# Design review: a nanobody against an HMA domain

A proline, held in a loop beside a stretch of acidic helix, marked the site approached by this nanobody. The target was an HMA domain-containing protein from Hyphomicrobiales, possibly represented here by a single domain. All structures and binding outcomes below came from computational prediction, and none was measured.

Target sequence: MSNLTDLSLVLKGFQMETVEMNVVGMDCASCVAKVDKGLRALPGVLDVNVSLNSTIAIVQIDPEIIGADILHETVVDLGYKVSN

Starting nanobody: QVQLVESGGGLVQAGGSLRLSCAASGNIHRIIRSGWYRQTPGSQRELVATIWYGRNGYAGNTNYVDSVKGRFTISGDNAKNTVYLQMSSLKPEDTAVYYCNLKDYDAARSSFYDYWGQGTQVTVSS

This is the structural model for those sequences.
């Protein structure tokens, strides 16, 4: 039982947004790791899930800090493309 | 006001090497990304190399355009707000104006800023 954990959720958890991107050009496990690590390093990114099989990156963000456009730029700068 | 100054360009024979430097002055907070781009007259600016940093400033992921892989190396020294491009085995087709780019994050303002240099000429003679 964690009162601090409960308060943290109340104070922080309320401006979470999920961004889904199809990341074209990932064809190996090291590609997935590169995208995951690059996105996780960004300010305002709360969580990242990257799937090689579907080529989908699902990113949870604090929209007061970061938007989808910077996630997109990051993926492109890592050497991949984002499609809809 | 942040300013980026590229240096290290010049004239070199094919097969030679150059080391480009890009130093940022002014209020830089946390560099999350550095990059080098190049442009020839009549063409769009092309990405050459990027480096993304981890939260503690550790060197992160690098990426290169295919035409320079194995010949160029990007590196950064965030303590000096500086990014480098080591260019080896230069070819005439590497002739271009090279621009550096830094993406800075200002936590106090929750804002990202992109800064660009004015460019440095690299000319590779055959």
């Amino acid at each position: 039982m964690s009162n601090l954990t409960d308060l943290s959720l109340v104070l922080k958890g309320f401006q979470m947004e999920t961004v889904e991107m199809n990341v074209v050009g990932m064809d190996c496990a090291s590609c997935v790791a590169k995208v995951d690590k690059g996105l996780r390093a960004l300010p305002g990114v709360l969580d990242v899930n990257v799937s090689l099989n579907s080529t989908i990156a699902i990113v949870q963000i604090d929209p007061e800090i970061i938007g989808a456009d910077i996630l997109h730029e990051t993926v492109v700068d890592l050497g991949y493309k984002v499609s809809n | 006001q942040v300013q980026l100054v590229e240096s290290g360009g010049g004239l070199v024979q094919a097969g030679g090497s150059l080391r480009l430097s890009c130093a940022a002055s002014g209020n830089i907070h946390r560099i999350i990304r550095s990059g080098w781009y190049r442009q020839t007259p009549g063409s769009q600016r092309e990405l050459v190399a990027t480096i993304w940093y981890g939260r503690n400033g550790y060197a992160g992921n690098t990426n290169y355009v295919d035409s320079v892989k194995g010949r160029f190396t990007i590196s950064g020294d965030n303590a000096k707000n500086t990014v480098y491009l080591q260019m080896s085995s230069l070819k005439p087709e590497d002739t271009a104006v090279y621009y550096c780019n830094l993406k800075d994050y200002d936590a106090a303002r929750s804002s990202f800023y992109d800064y660009w240099g004015q460019g440095t000429q690299v000319t590779v003679s055959s």

Residues are numbered sequentially along each chain, without an antibody numbering scheme. Every mutation was in the binder and was made on the reference, the best design up to that step.

In the starting model, the binder's CDR1 and CDR3 gathered around that proline, target P43. Binder R33 and K103 formed salt bridges with target D77 and E73 respectively, while CDR2 and nearby framework residues lay against the target's helices.

## Step 1: W52Y/S110L/F112M

In comparison to the reference, the binder carrying W52Y/S110L/F112M showed a loss of predicted affinity. In CDR2, W52 had rested on target L42, T74 and D77. In CDR3, F112 had covered target P43, I66 and I70, and S110 had grazed target E64 and I65. The variant could not be placed reliably. Shrinking one aromatic side chain and making another flexible may have spoiled the nonpolar fit.

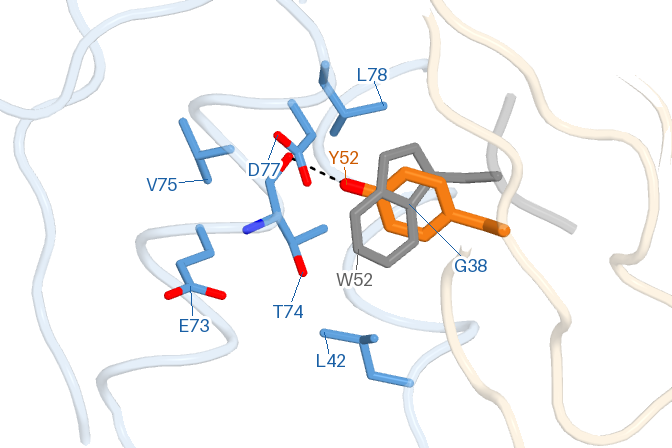
W52Y near target L42, T74 and D77, with the old side chain gray, the new one orange and target residues blue. In every panel, a dashed line is a polar contact in that particular model; the text goes by what most predictions agree on, which may be fewer bonds.

## Step 2: T50I/Y53F/S110R

Against the reference, T50I/Y53F/S110R was predicted to leave a poorer binder. T50 in CDR2 had hydrogen-bonded to the backbone of target D77, whereas binder Y53 and S110 had only brushed the target. No dependable complex emerged. All three mutations removed a hydroxyl, but only T50 had shown a hydrogen bond to the target, making isoleucine there a plausible culprit.

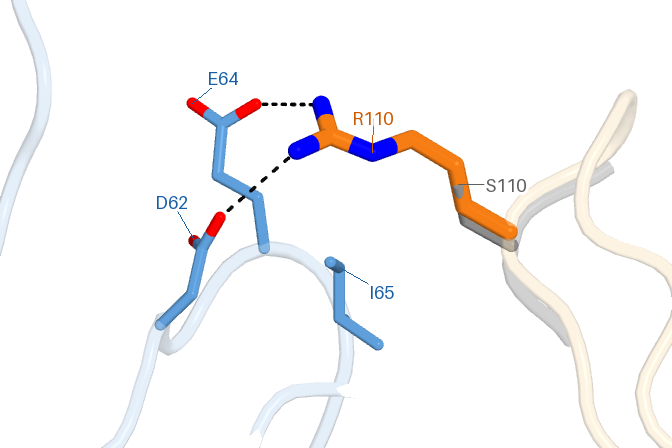
S110R with target D62, E64 and I65.

## Step 3: W52K/G54I

The W52K/G54I variant was a weaker binder than the reference in the prediction. Its position on the target was uncertain. Lysine might seem suited to the neighborhood of target D77, but it could not reproduce the broad face that W52 had laid on target L42 and T74. Isoleucine also added bulk where binder G54 had just reached target A41, and may have restricted the CDR2 backbone.

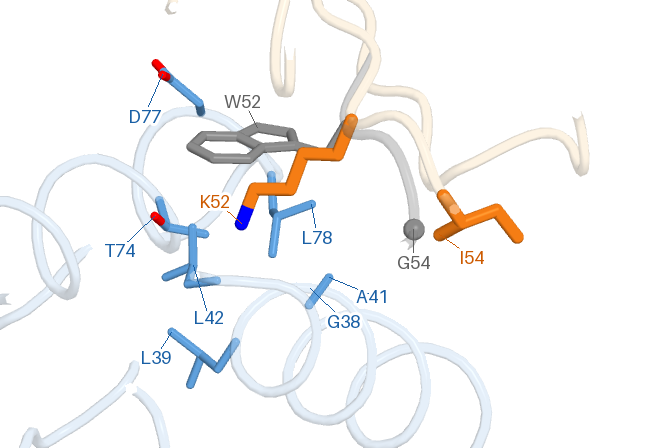
W52K/G54I laid onto the reference pose, with target A41, L42, T74 and D77.

## Step 4: R30Y/F112Y

With R30Y/F112Y, the binder was predicted to hold the target far more tightly. Y112 kept the phenylalanine's packing on target P43, I66 and I70, extended it to I65, and added a hydrogen bond to the P43 backbone. In CDR1, Y30 made no lasting contact, giving up the arginine's hydrogen bond to the backbone of target A41 and its packing on P43.

Elsewhere, binder T50 switched from the backbone of target D77 to its side chain, and W52 gained target G38 and A41. Binder N61 lost a hydrogen bond to the backbone of target K34, and N63 left target L78. The contacts pointed to Y112, a ring with a polar tip, as the likely source of the gain, although it was not tested alone. This variant became the reference.

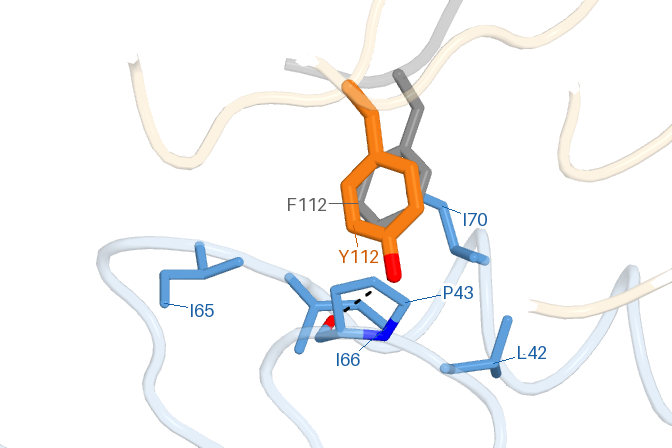
F112Y with target P43, I65, I66 and I70.

## Step 5: S34T/Y58D/Y112A

Compared with the new reference, S34T/Y58D/Y112A brought a large loss of predicted affinity. Alanine removed both the ring and the hydroxyl with which Y112 had engaged target P43 and the nearby isoleucines. Binder Y58 in CDR2 had leaned on target K37, while binder S34 had made no consistent contact. The model found no convincing pose, perhaps chiefly because alanine could not cover the nonpolar patch.

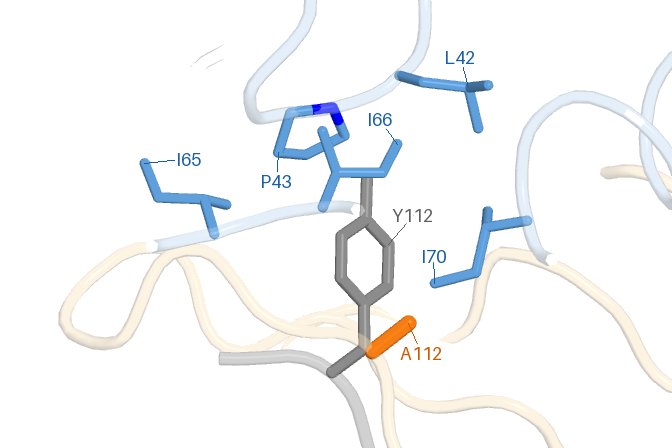
Y112A laid onto the reference pose, with target P43, I65, I66 and I70.

## Step 6: Y58D/R109P/Y112K

Against the reference, Y58D/R109P/Y112K was expected to leave a poorer binder. The pose shifted, and K112 formed salt bridges with target D69 and E73 in place of the tyrosine's contacts around P43. D58 lost touch with target K37, and binder position 109 had no steady contact before or after. Binder W52 gained target I70 and E73, but R33 lost its salt bridge to E73. The new charge pairs apparently did not repay what was given up.

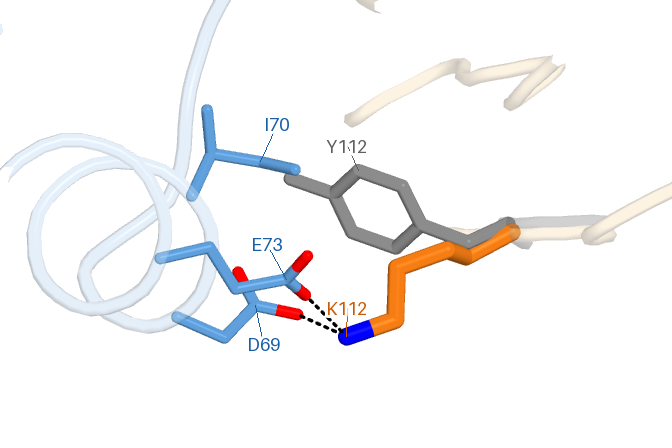
Y112K with target D69, I70 and E73, the old binder laid onto the new pose.

## Step 7: N56D/A107V/Y112F

The N56D/A107V/Y112F variant was modelled as a much weaker binder than the reference. Neither N56 in CDR2 nor A107 in CDR3 had steadily touched the target, so the evident cost was the hydroxyl linking Y112 to the backbone of target P43. Yet the variant had no trustworthy pose, whereas the starting design had docked with F112. The other mutations, or the Y30 carried forward, may therefore have contributed.

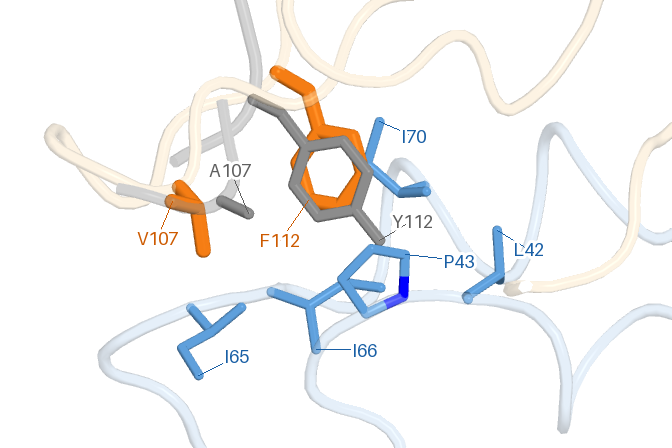
Y112F and A107V with target P43, I65, I66 and I70.

## Step 8: H29G/Y58D

With H29G/Y58D, predicted binding was looser than for the reference. Binder position 29 in CDR1 made no regular contact as either residue. D58 gave up the tyrosine's packing on target K37 and formed no salt bridge in return, so opposite charges alone did not secure a contact. A backbone hydrogen bond between binder R55 and target A41 also disappeared. The lost packing, or a more flexible CDR1, could explain the decline.

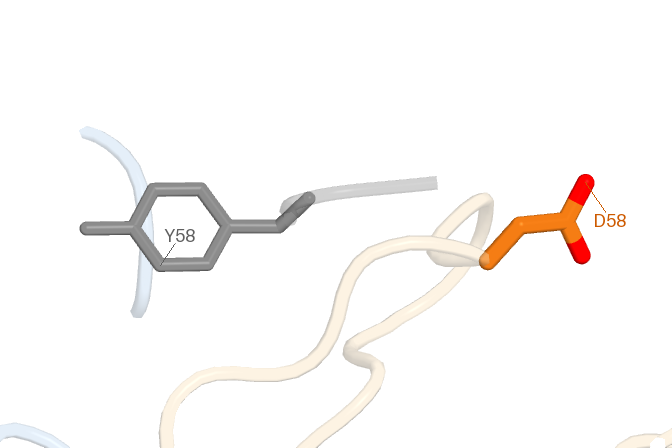
Y58D, the old binder laid onto the new pose, with no target residue near enough to draw.

## Step 9: T50N/G54V/Y58W

In comparison to the reference, the binder carrying T50N/G54V/Y58W showed a steep fall in computed affinity. No reliable binding arrangement was found. Asparagine can donate hydrogen bonds, but its different reach may not have suited the link from binder T50 to target D77. Valine and tryptophan also enlarged the CDR2 residues beside target A41 and K37, so crowding was another possibility.

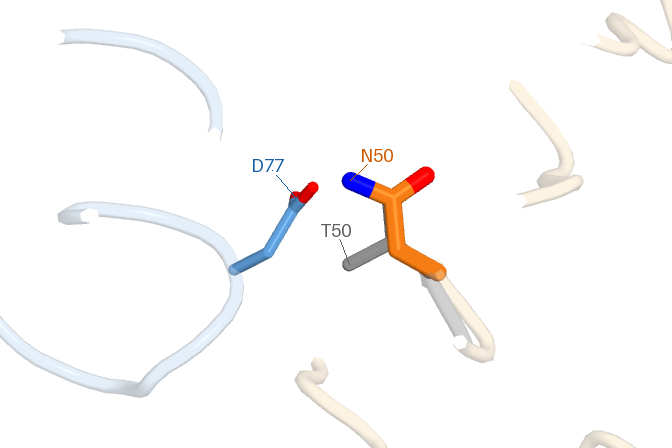
T50N laid onto the reference pose, with target D77.

## Step 10: Y30R/N56D/Y105F

Against the reference, Y30R/N56D/Y105F was predicted to give a better binder. The restored R30 again hydrogen-bonded to the backbone of target A41 and lay against P43. In CDR3, F105 reached target I65 as well as P43, where the tyrosine had touched P43 alone. D56 made no stable contact, and binder R55 lost its backbone hydrogen bond to target A41.

Both R30 and F105 plausibly helped by enclosing the proline, but their shares could not be separated. A gain that included undoing R30Y also supported Y112 as the useful part of step 4. This variant became the reference, with all three mutations carried forward.

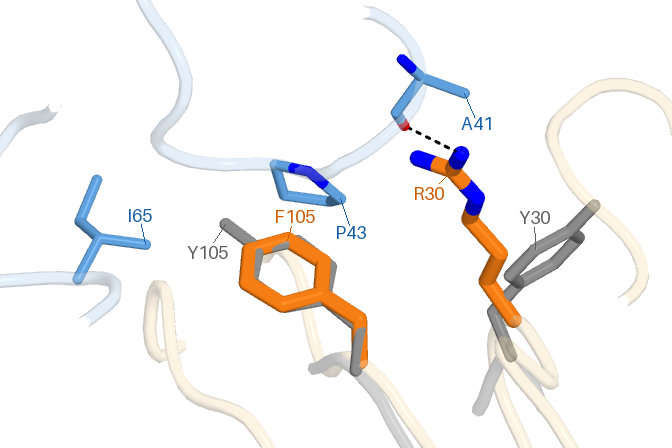
Y105F and Y30R with target A41, P43 and I65.

## Step 11: S34T/A107S/Y112A

The S34T/A107S/Y112A variant was a far weaker predicted binder than the new reference. Binder S34 and A107 had formed no persistent contacts, while Y112 had spanned target P43, I65, I66 and I70. As in step 5, no credible pose remained. Losing the ring was the simplest explanation, although both variants also carried S34T.

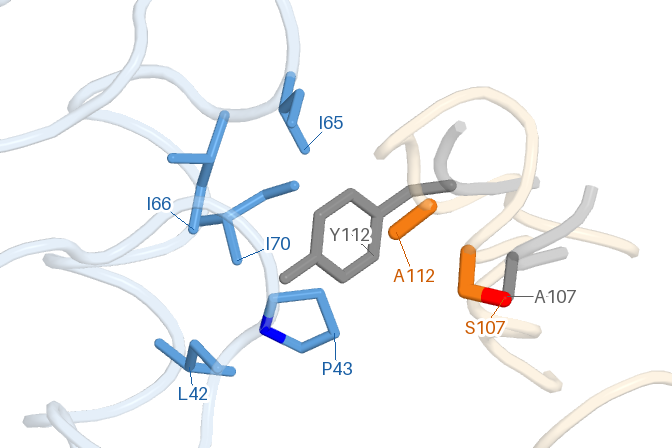
Y112A and A107S laid onto the reference pose, with target P43, I65, I66 and I70.

## Step 12: H29F/Y112R

With H29F/Y112R, the binder was expected to hold the target much more loosely. The complex could not be modelled with confidence. Binder H29 had not been a steady contact, which directed suspicion toward position 112. Arginine offered length and hydrogen-bond donors, but its charge probably suited the target's proline and isoleucines poorly.

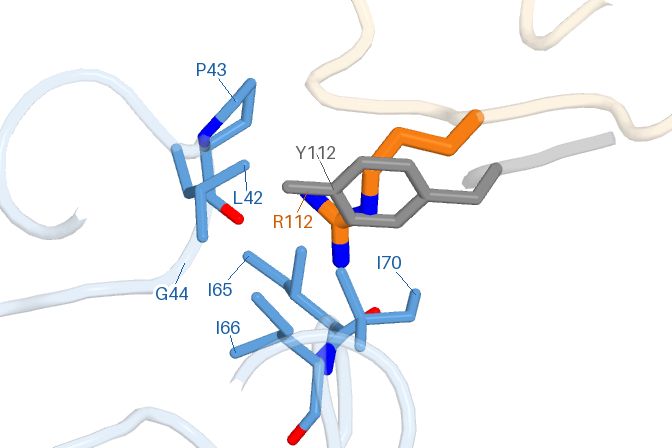
Y112R laid onto the reference pose, with target P43, I65, I66 and I70.

## Step 13: G54M/Y112F

Relative to the reference, G54M/Y112F showed a large drop in predicted affinity. F112 still covered target P43, I65, I66 and I70, but lacked the hydrogen bond to the P43 backbone. M54 skimmed target K37, where the glycine had skimmed A41. Binder I32 and N61 gained some packing, yet T50 lost its hydrogen bond to target D77, and N61 lost those to target K34 and the D77 backbone.

With the ring's packing preserved, the result suggested that the polar links mattered. The bulkier M54 could also have disturbed them, so the tyrosine's hydroxyl could not be assigned the whole effect.

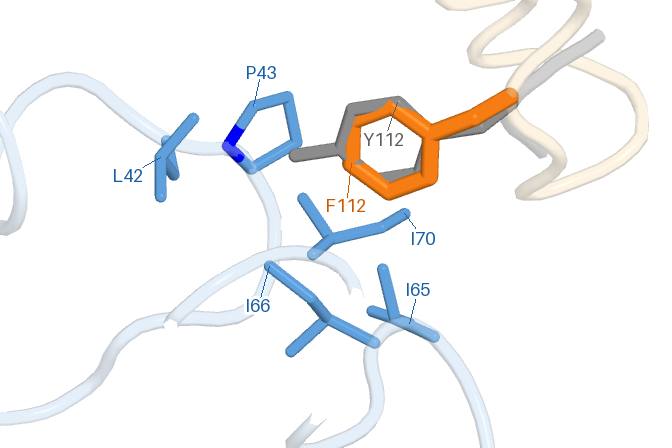
Y112F with target P43, I65, I66 and I70.

## Step 14: K103R/S110T

Against the reference, K103R/S110T left a poorer binder in the prediction. In CDR3, R103 kept the salt bridge to target E73 and added packing on I70, while T110 touched target I65 as the serine had. The only contact lost was the packing of binder R33 on target E73. The larger arginine may have crowded that shared glutamate, but the contacts did not clearly explain the outcome.

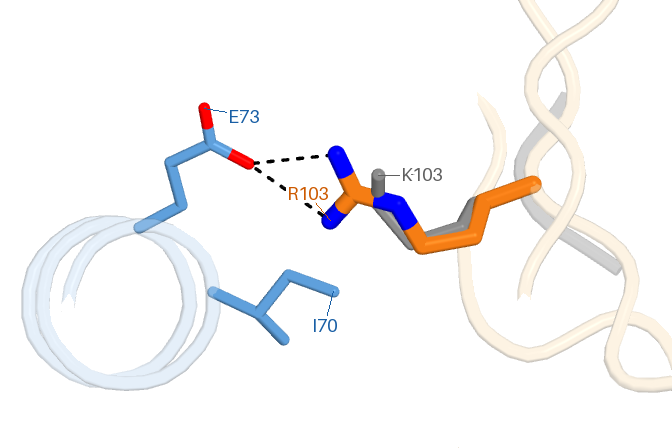
K103R with target I70 and E73.

## Step 15: K103W/F105H

The K103W/F105H variant was computed to bind far more weakly than the reference. It settled into no dependable pose. Tryptophan removed the charge that had paired with target E73, and histidine put a smaller, more polar ring where F105 had met target P43 and I65. Either mismatch could have been costly.

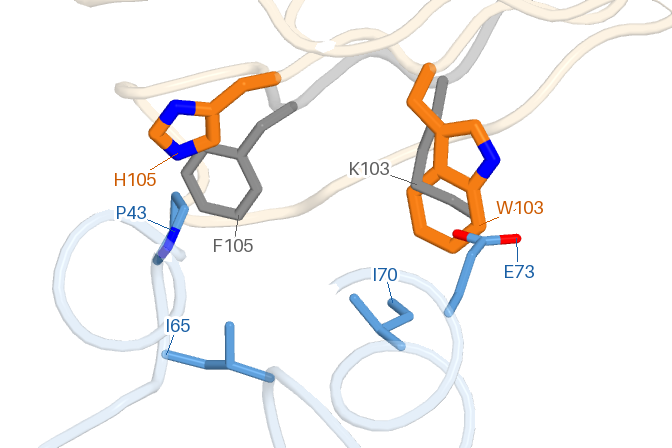
K103W/F105H laid onto the reference pose, with target P43, I65, I70 and E73.

## Step 16: F105L/S110W

With F105L/S110W, predicted binding was much looser than for the reference. The binder's placement was again uncertain. Leucine stayed nonpolar but lacked the flat face that F105 had presented to target P43 and I65. Tryptophan may also have been too large for the space where binder S110 had met target I65.

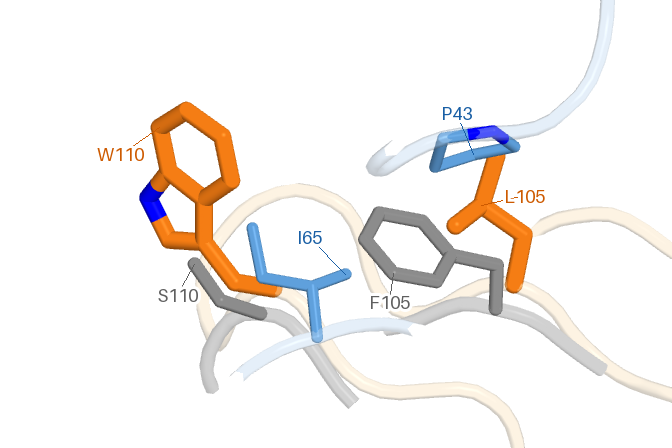
S110W and F105L laid onto the reference pose, with target P43 and I65.

## Step 17: I32M/T50Y/W52H

In comparison to the reference, the binder carrying I32M/T50Y/W52H showed a large loss of modelled affinity. No convincing complex was obtained. W52 had stretched across target G38, A41, T74, D77 and L78, a surface histidine was probably too small to cover. Tyrosine added considerable bulk where T50 had hydrogen-bonded to target D77. Binder I32 in CDR1 had only grazed target L42 and P43, so the CDR2 mutations were the likelier cause.

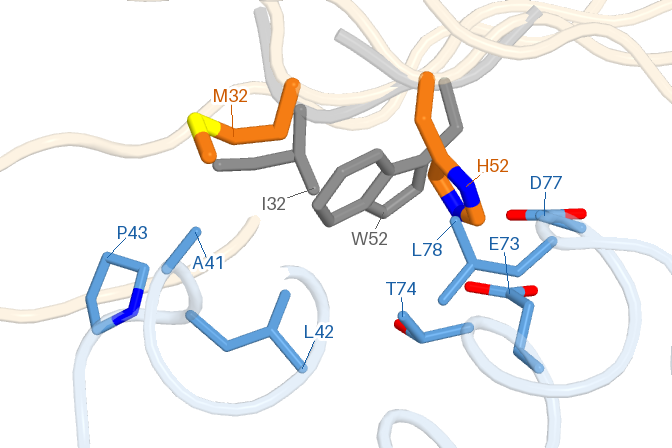
W52H and I32M laid onto the reference pose, with target A41, P43, T74 and D77.

## The resulting design and what the target favored

The best design was the reference from step 10, which differed from the start by N56D/Y105F/F112Y. It was predicted to bind far better than the starting nanobody, and its interface was modelled with confidence.

Final nanobody: QVQLVESGGGLVQAGGSLRLSCAASGNIHRIIRSGWYRQTPGSQRELVATIWYGRDGYAGNTNYVDSVKGRFTISGDNAKNTVYLQMSSLKPEDTAVYYCNLKDFDAARSSYYDYWGQGTQVTVSS

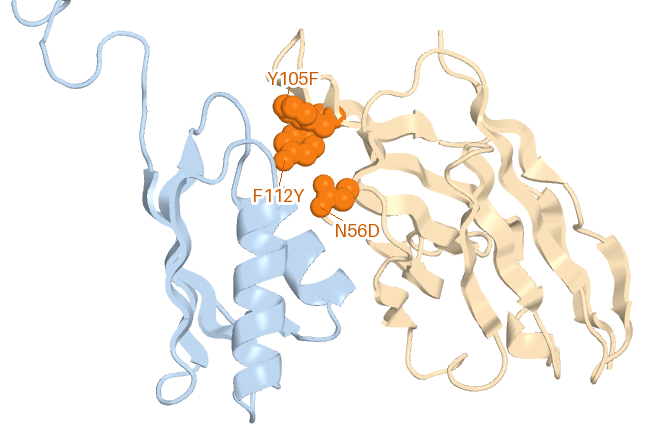
The whole final complex, with the target pale blue, the binder pale orange and the side chains that differ from the start as orange spheres.

At the patch formed by target P43, I65, I66 and I70, the predictions favored aromatic rings. The best supported was tyrosine at binder position 112, which combined packing with a hydrogen bond to the P43 backbone. Phenylalanine at 105, a small serine at 110 and arginine at 30 completed the binder's hold on this region.

Along the helices, they favored a broad tryptophan at binder position 52, threonine at 50 for target D77, and lysine at 103 for target E73. Binder R33 paired with both acids, and framework N61 and N63 added hydrogen bonds, though these three were never varied.

Because mutations always came in groups, the cautions remained inferences. The predictions argued against small or charged residues at binder position 112, smaller side chains at 52, nonaromatic or more polar replacements for F105, aspartate at 58, and added bulk at 50, 54, 103 or 110.